Side-chain requirements of a nanobody against methionine sulfoxide reductase MsrB

The nanobody covers a surface of peptide methionine sulfoxide reductase MsrB that is built from loops and strands. Its framework, CDR1 and CDR2 meet a target loop bearing aromatic and basic side chains, while CDR3 reaches across to the strands and the loops beside them. All structures and changes in binding described here come from computational prediction, and none is measured experimentally.

Target sequence: MNTYIKYFTPVVLVGGLIFWTISTADTKSPEITANNNDHTSMTEPNSEYKRPSEEELRDRLSPMQFQVACNEGTEPAFRNEYWDNKKPGIYVDVISGKPLFSSIHKYDSGTGWPSFWKPIDEGEIVEEVDNSSFMTRTEVSSKTGETHLGHVFPDGPKPSGLRYCINSAALRFIPVEDLEARGYGKYLPLFDKPEKKAE

Starting nanobody: EVQLVESGGGLVQPGGSLRLSCAASGFTVSSYLTAWYRQAPGKGRELVAGIDPDGITHYADSVKGRFTISRDNAKNTLYLQMNSLRPEDTAVYYCAALEQEPDTMDPIPHWGQGTLVTVSS

This is the structural model for those sequences.
Amino acid sequence: MNTYIKYFTPVVLVGGLIFWTISTADTKSPEITANNNDHTSMTEPNSEYKRPSEEELRDRLSPMQFQVACNEGTEPAFRNEYWDNKKPGIYVDVISGKPLFSSIHKYDSGTGWPSFWKPIDEGEIVEEVDNSSFMTRTEVSSKTGETHLGHVFPDGPKPSGLRYCINSAALRFIPVEDLEARGYGKYLPLFDKPEKKAE
Amino acid sequence: EVQLVESGGGLVQPGGSLRLSCAASGFTVSSYLTAWYRQAPGKGRELVAGIDPDGITHYADSVKGRFTISRDNAKNTLYLQMNSLRPEDTAVYYCAALEQEPDTMDPIPHWGQGTLVTVSS
């Protein structure tokens, strides 16, 4: 029965990435060293990083973020924050703040999730065989945050041939203009454009 | 067996309109995330529009405001209304049924045969 492809109802959560939208849209004032409590204080982890407890994560993450990042959920295709994001910047781990992907590797796969042909640092990506569905797949998670990200497929574009298909809820986007202010300035060179004067 | 059959393609002048249909069998169209893709000569397939089981729609930036995806659950049929057509819309248009499983991001398993749309004077 080769056509016996299993189809599951996606997690019913609506695209309530309000947390992401609020952080991005509600930044009327500088939040870099904001003494508040909010999520914009996340920075790249150092060697002393300690993963927050499950209780802390439930308090900090939205229900969708927690279900994806901590419980290996998958958000709905085309109803997630970053599937069509075209702004230049980096995507950091929603738990640890570790950079995972860059917009320079993002492409439109047509699948309805953000897709990348390579990570920023392959050493941060953990791959495991996933036999939880009818088809065998390769799950990807982060090393530092232990965050479920999504899956990797061998149907991506050159040069890697890989498609990292990632849940937006596992990521937080930092646009290029905010990199320095948020402590990610060492990634600015990824976005340097030498004058590419085509004649 | 899952089948998708597109129809409604043809030759149309710039600024014109066309409605594509995709008759589905072997599955219920409202139970899948379904979409229209297109492929211009020498290019890869690209998403045009999608509609999920809840009726939420999504569009490529290049067609927003001009194209409307819809479905008729009684006829088990997916539609694409294309208005204000441009020469750049010339392509073979494909209907697809996408994986709705919440924990799979598998490659698209089901495609129609395609219907050609040519926008030219």

Residues are numbered sequentially along each chain, without an antibody numbering scheme. Every mutation is in the binder, and each round is compared with the parent, the best design up to that point.

1. The mutation p.Glu101Arg reverses the charge of a CDR3 residue that lies against target Lys6. Predicted binding is weaker, and the parent is kept. The variant cannot be placed reliably on the target, so repulsion between arginine and lysine is only a possible cause.

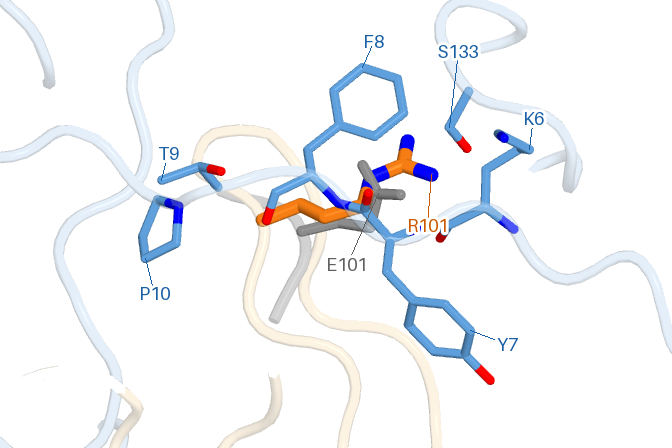
The p.Glu101Arg variant laid onto the parent's pose, with the old side chain gray, the new one orange, and target residues including Lys6 and Phe8 blue. These views use one predicted model apiece and draw its polar contacts as dashes; the text follows the consensus of the predictions, so the two can differ.

2. This round combines p.Ile56Tyr in CDR2 with p.Pro107Val in CDR3, whose original residues rest on target Arg79 and Phe153, respectively. The modelled interface improves greatly, and both mutations are carried forward. Tyr56 stays on Arg79, while Val107 meets target Trp113, as does binder Gln100 in the shifted pose. A broader surface against arginine or a less constrained CDR3 could be responsible, but the two effects cannot be separated.

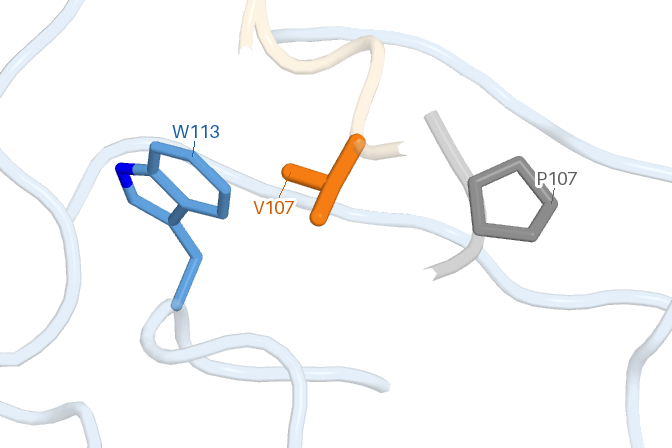
The site of p.Pro107Val beside target Trp113, with the old binder laid onto the new pose.

3. In CDR2, p.His58Pro replaces a ring that contacts target Phe78 and Trp83. The change is computed to be unfavorable. Proline reaches only Phe78, which suggests that its small, puckered ring covers this aromatic pair poorly; it may also strain the backbone.

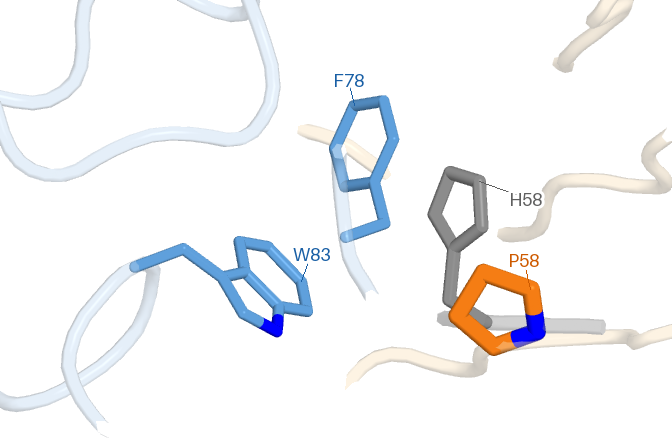
The mutation p.His58Pro with target Phe78 and Trp83.

4. Binder Asp54, also in CDR2, forms a salt bridge with target Arg79, and p.Asp54Asn removes its charge while nearly preserving its shape. A large predicted loss follows. Asn54 only grazes Arg79, and binder Leu47 loses contact with target Trp83. The charge therefore seems to help hold this side of the nanobody in place.

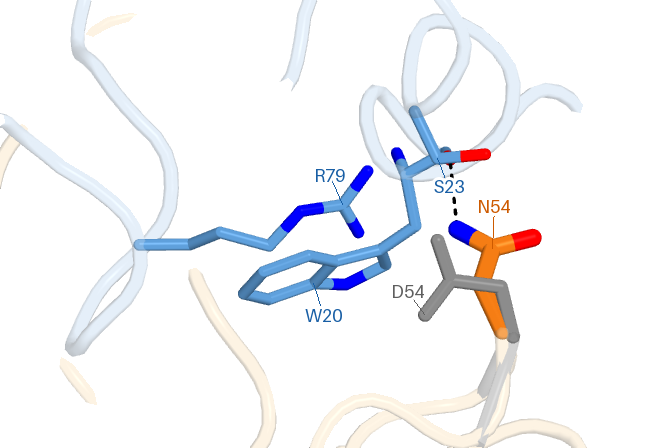
The site of p.Asp54Asn with target Trp20, Ser23 and Arg79, the old binder overlaid on the new pose.

5. Here p.Asp54Glu lengthens the same partner of target Arg79, and p.Asp103Gly strips the side chain from a CDR3 residue whose backbone hydrogen-bonds to target Thr74. Predicted binding is essentially unchanged, and the parent stays. Both interactions survive, consistent with charge mattering more than length at position 54, and with position 103 acting through its main chain.

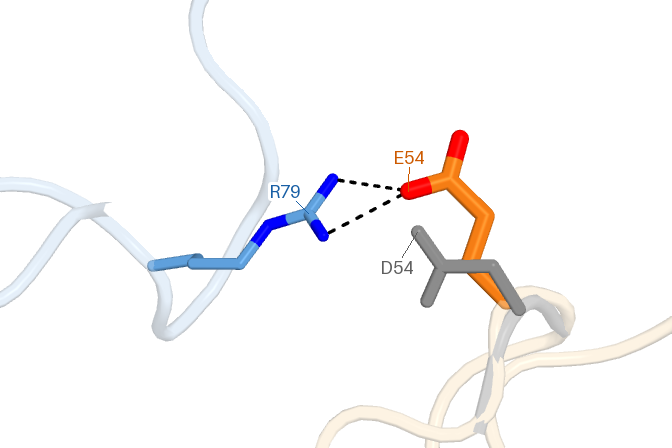
The mutation p.Asp54Glu beside target Arg79, with the old binder superposed on the new pose.

6. The CDR3 pair p.Thr104Gln and p.Asp106His alters two residues lying against target Arg137; the aspartate also forms a salt bridge with it and a hydrogen bond to target Ser133. The modelled interface deteriorates. Gln104 touches Ser133 and hydrogen-bonds to Arg137, while His106 rests on target Met135. The lost salt bridge is a plausible cause, although neither mutation is tested alone.

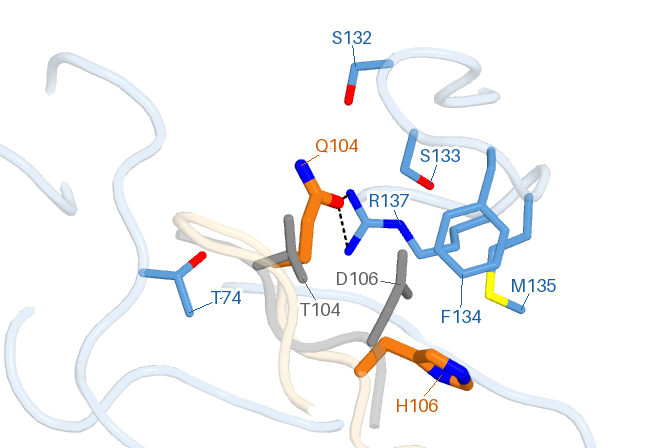
The mutations p.Thr104Gln and p.Asp106His near target Ser133, Met135 and Arg137, overlaid in the new pose.

7. With p.His58Ile and p.Pro102Val, the binder changes both its CDR2 contact with target Phe78 and Trp83 and a CDR3 proline that has no consistent partner. Predicted binding is much weaker. No dependable pose emerges, so contacts cannot explain the result, though the loss of a flat ring at position 58 may contribute.

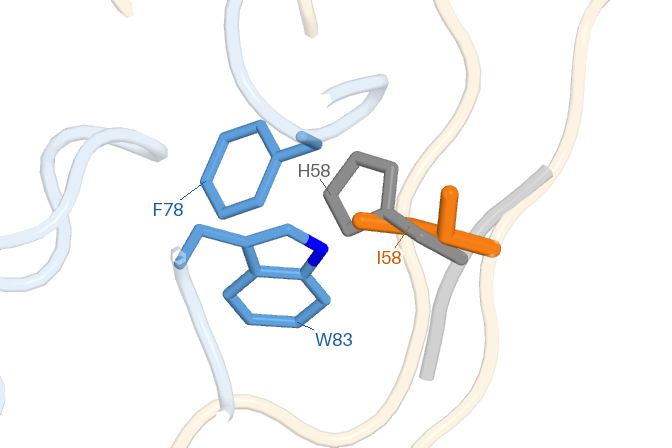
The site of p.His58Ile with target Phe78 and Trp83.

8. Two phenylalanines enter through p.Leu33Phe in CDR1 and p.Met105Phe in CDR3. The leucine touches target Phe78, and the methionine sits among target Thr74, Trp113, Gly150, Cys165, Ile166 and Asn167. The pair is computed to be strongly unfavorable. The binder's placement becomes uncertain; a rigid ring might crowd either site, but neither mutation can be singled out.

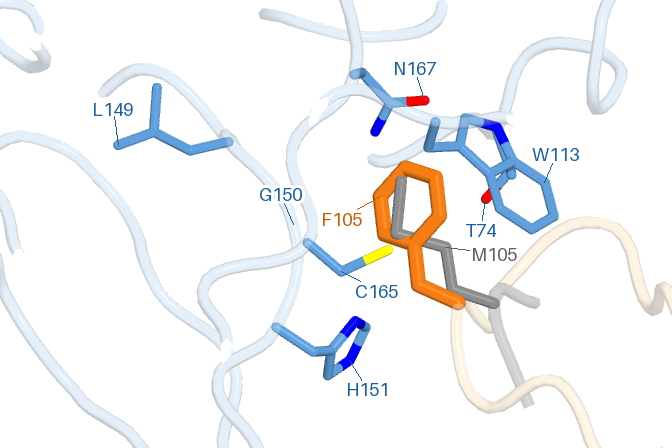
The mutation p.Met105Phe among target residues including Trp113, His151, Cys165 and Asn167.

9. The mutation p.Asp54Asn returns alongside p.Asp103Lys, altering the residues that bond to target Arg79 and Thr74, respectively. Together they are predicted to weaken binding greatly. Asn54 again scarcely reaches Arg79, and Lys103 only brushes target Thr74 and His151. Since p.Asp54Asn alone gives a large predicted loss, the lysine need not be to blame.

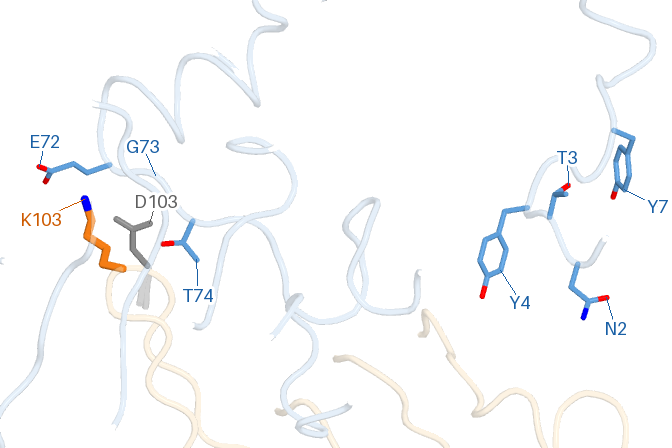
The site of p.Asp103Lys with target residues including Glu72, Gly73 and Thr74.

10. In p.His58Phe, a benzene ring replaces the CDR2 imidazole that contacts target Phe78 and Trp83. Predicted binding is stronger, and this variant becomes the parent. Phe58 lies against Phe78 in a shifted pose. It gains no new partner, so the benefit may come from a better match between two nonpolar rings.

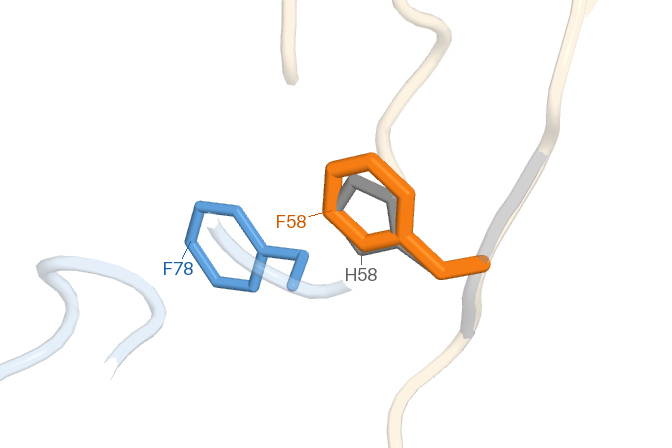
The mutation p.His58Phe beside target Phe78, with the old binder laid onto the new pose.

11. Binder Val107 rests on target Trp113, and p.Val107Asp puts a charge at this CDR3 position. The result is a predicted loss. The nanobody adopts a different pose, with Asp107 against target Met135. A carboxylate, which is costly to remove from water, probably suits the tryptophan surface less well than valine does.

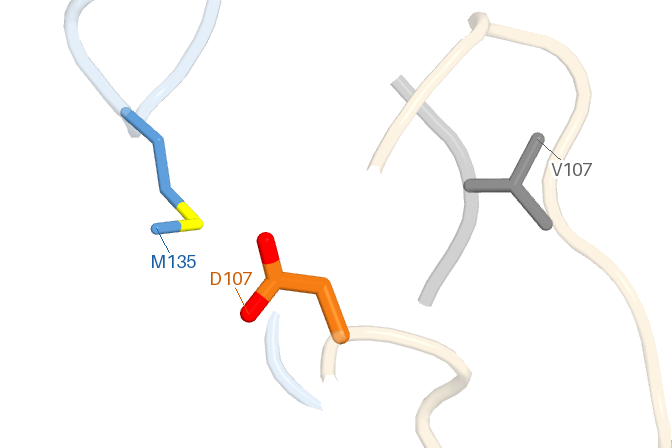
The site of p.Val107Asp with target Met135, overlaid in the new pose.

12. Near the end of CDR3, p.Pro109Asp changes a residue in marginal contact with target Pro10. The modelled interface deteriorates. Asp109 has no stable partner, so contacts explain little; proline may instead help set the shape of the loop.

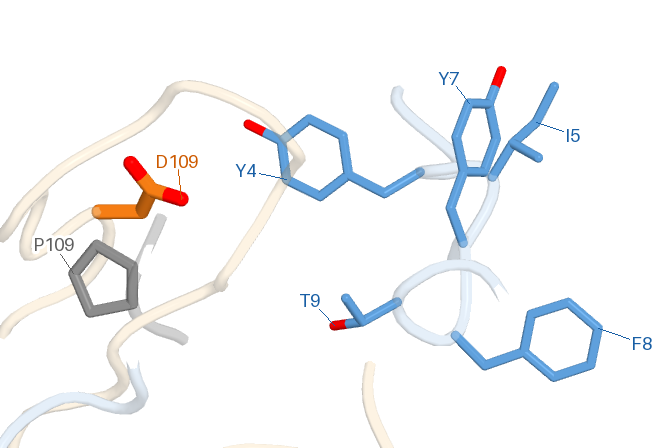
The mutation p.Pro109Asp with target residues including Tyr4, Tyr7 and Phe8.

13. The mutation p.Met105Asn places a shorter, polar side chain where the CDR3 methionine contacts target Thr74, Trp113, Gly150 and Cys165 through Asn167. It is predicted to strengthen binding and is carried forward. Asn105 still touches Trp113 and Cys165 and now hydrogen-bonds to target His151 and Asn167. Binder Gln100 gains hydrogen bonds to the backbone of target Glu75 and Ala77, and the backbone of binder Pro102 gains one to target Arg137. The site apparently favors a compact residue that can satisfy its polar groups.

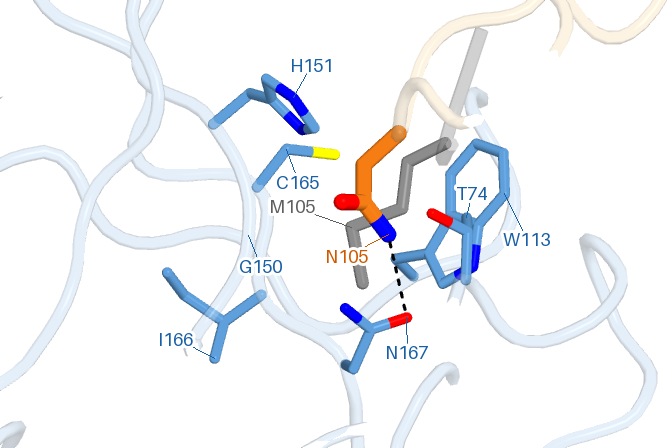
The site of p.Met105Asn among target Trp113, His151, Cys165 and Asn167.

14. In CDR2, p.Tyr59Arg replaces a residue that only skims target Trp83. Predicted binding is about the same, and the parent is retained. Arginine makes equally little contact, as expected of a peripheral position.

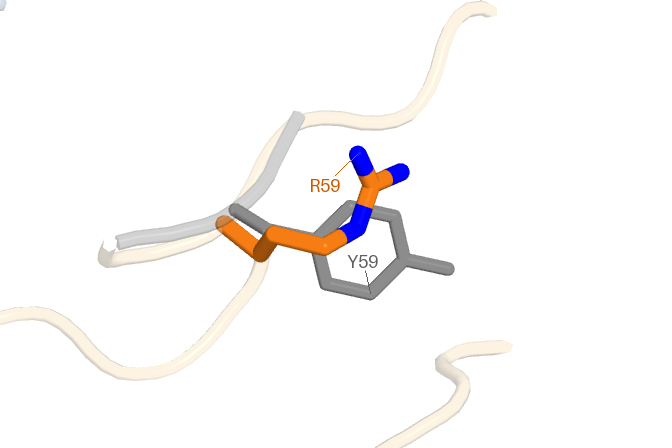
The mutation p.Tyr59Arg, with no target residue near enough to be drawn.

15. Binder Phe58 contacts both target Phe78 and Trp83 in the current parent, and p.Phe58Met exchanges its ring for a flexible chain. The modelled interface deteriorates sharply. Met58 keeps both partners, but the pose shifts and binder residues 102 to 104 lose their hydrogen bonds to target Arg137, which pairs with binder Glu101 instead. Hydrophobicity alone seems insufficient here, and a flat ring may help orient the whole binder.

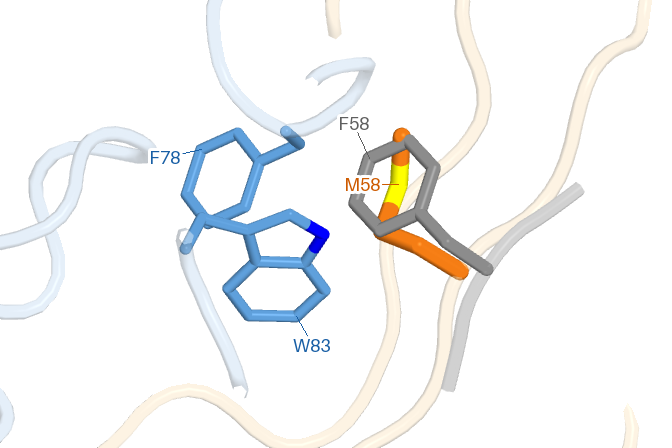
The site of p.Phe58Met with target Phe78 and Trp83.

16. The mutation p.Tyr56Phe removes the hydroxyl from the CDR2 ring lying on target Arg79. It is computed to be roughly neutral, and tyrosine stays. Phe56 keeps the same contact, suggesting that the hydroxyl adds little.

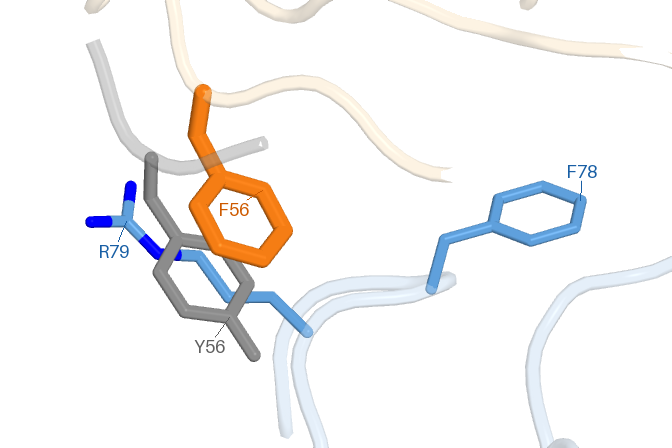
The mutation p.Tyr56Phe beside target Phe78 and Arg79.

17. In CDR3, p.Glu101Pro changes a residue resting on target Met135, and p.Pro109Phe one with no persistent contact. Predicted binding is weaker. Pro101 hardly touches target Arg137, Phe109 meets target Thr111, and the hydrogen bonds gained by binder Gln100 and Pro102 in round 13 disappear. Adding one proline and removing another may reshape the loop, though their separate effects are unknown.

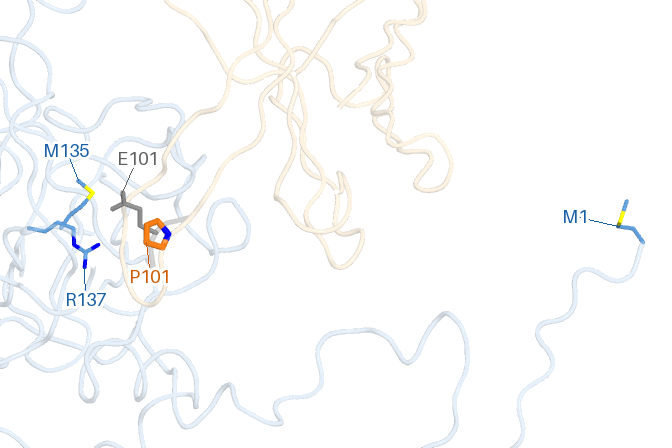
The site of p.Glu101Pro with target Met1, Met135 and Arg137.

The best design overall is that of round 13, which carries p.Ile56Tyr, p.His58Phe, p.Met105Asn and p.Pro107Val. Its interface is modelled with confidence, and its predicted binding is much stronger than that of the starting nanobody.

Final nanobody: EVQLVESGGGLVQPGGSLRLSCAASGFTVSSYLTAWYRQAPGKGRELVAGIDPDGYTFYADSVKGRFTISRDNAKNTLYLQMNSLRPEDTAVYYCAALEQEPDTNDVIPHWGQGTLVTVSS

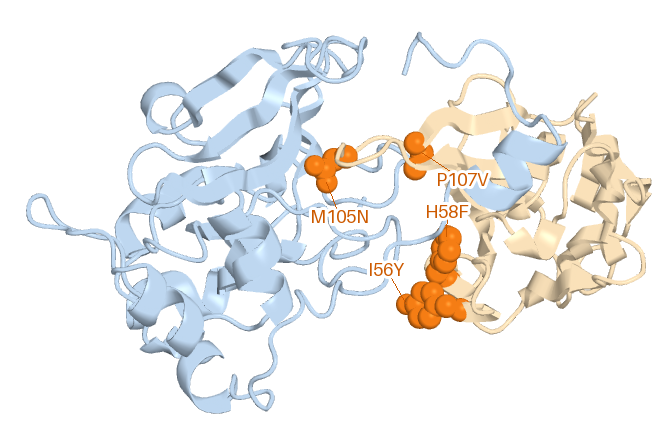
The final complex, with the target pale blue, the binder pale orange, and side chains that differ from the start as orange spheres.

Around target Phe78, Arg79 and Trp83, the predictions favor aromatic packing combined with negative charge. Binder position 58 does best with phenylalanine, supported by Leu33 and Leu47. Binder Asp52 and an acid at position 54 pair with target Arg79, against which either tyrosine or phenylalanine serves at position 56.

In CDR3, the predictions favor a compact hydrogen-bonding residue, asparagine, at position 105, and valine over aspartate at position 107, both beside target Trp113. Binder Gln100 and residues 102 to 104 supply further hydrogen bonds, and Asp106 pairs with target Arg163 in the final model. The changes to avoid, on these predictions, are neutralizing position 54, giving up the aromatic ring at 58, placing arginine at 101 or an acid at 107, and replacing Pro109, which appears to matter despite making almost no contact.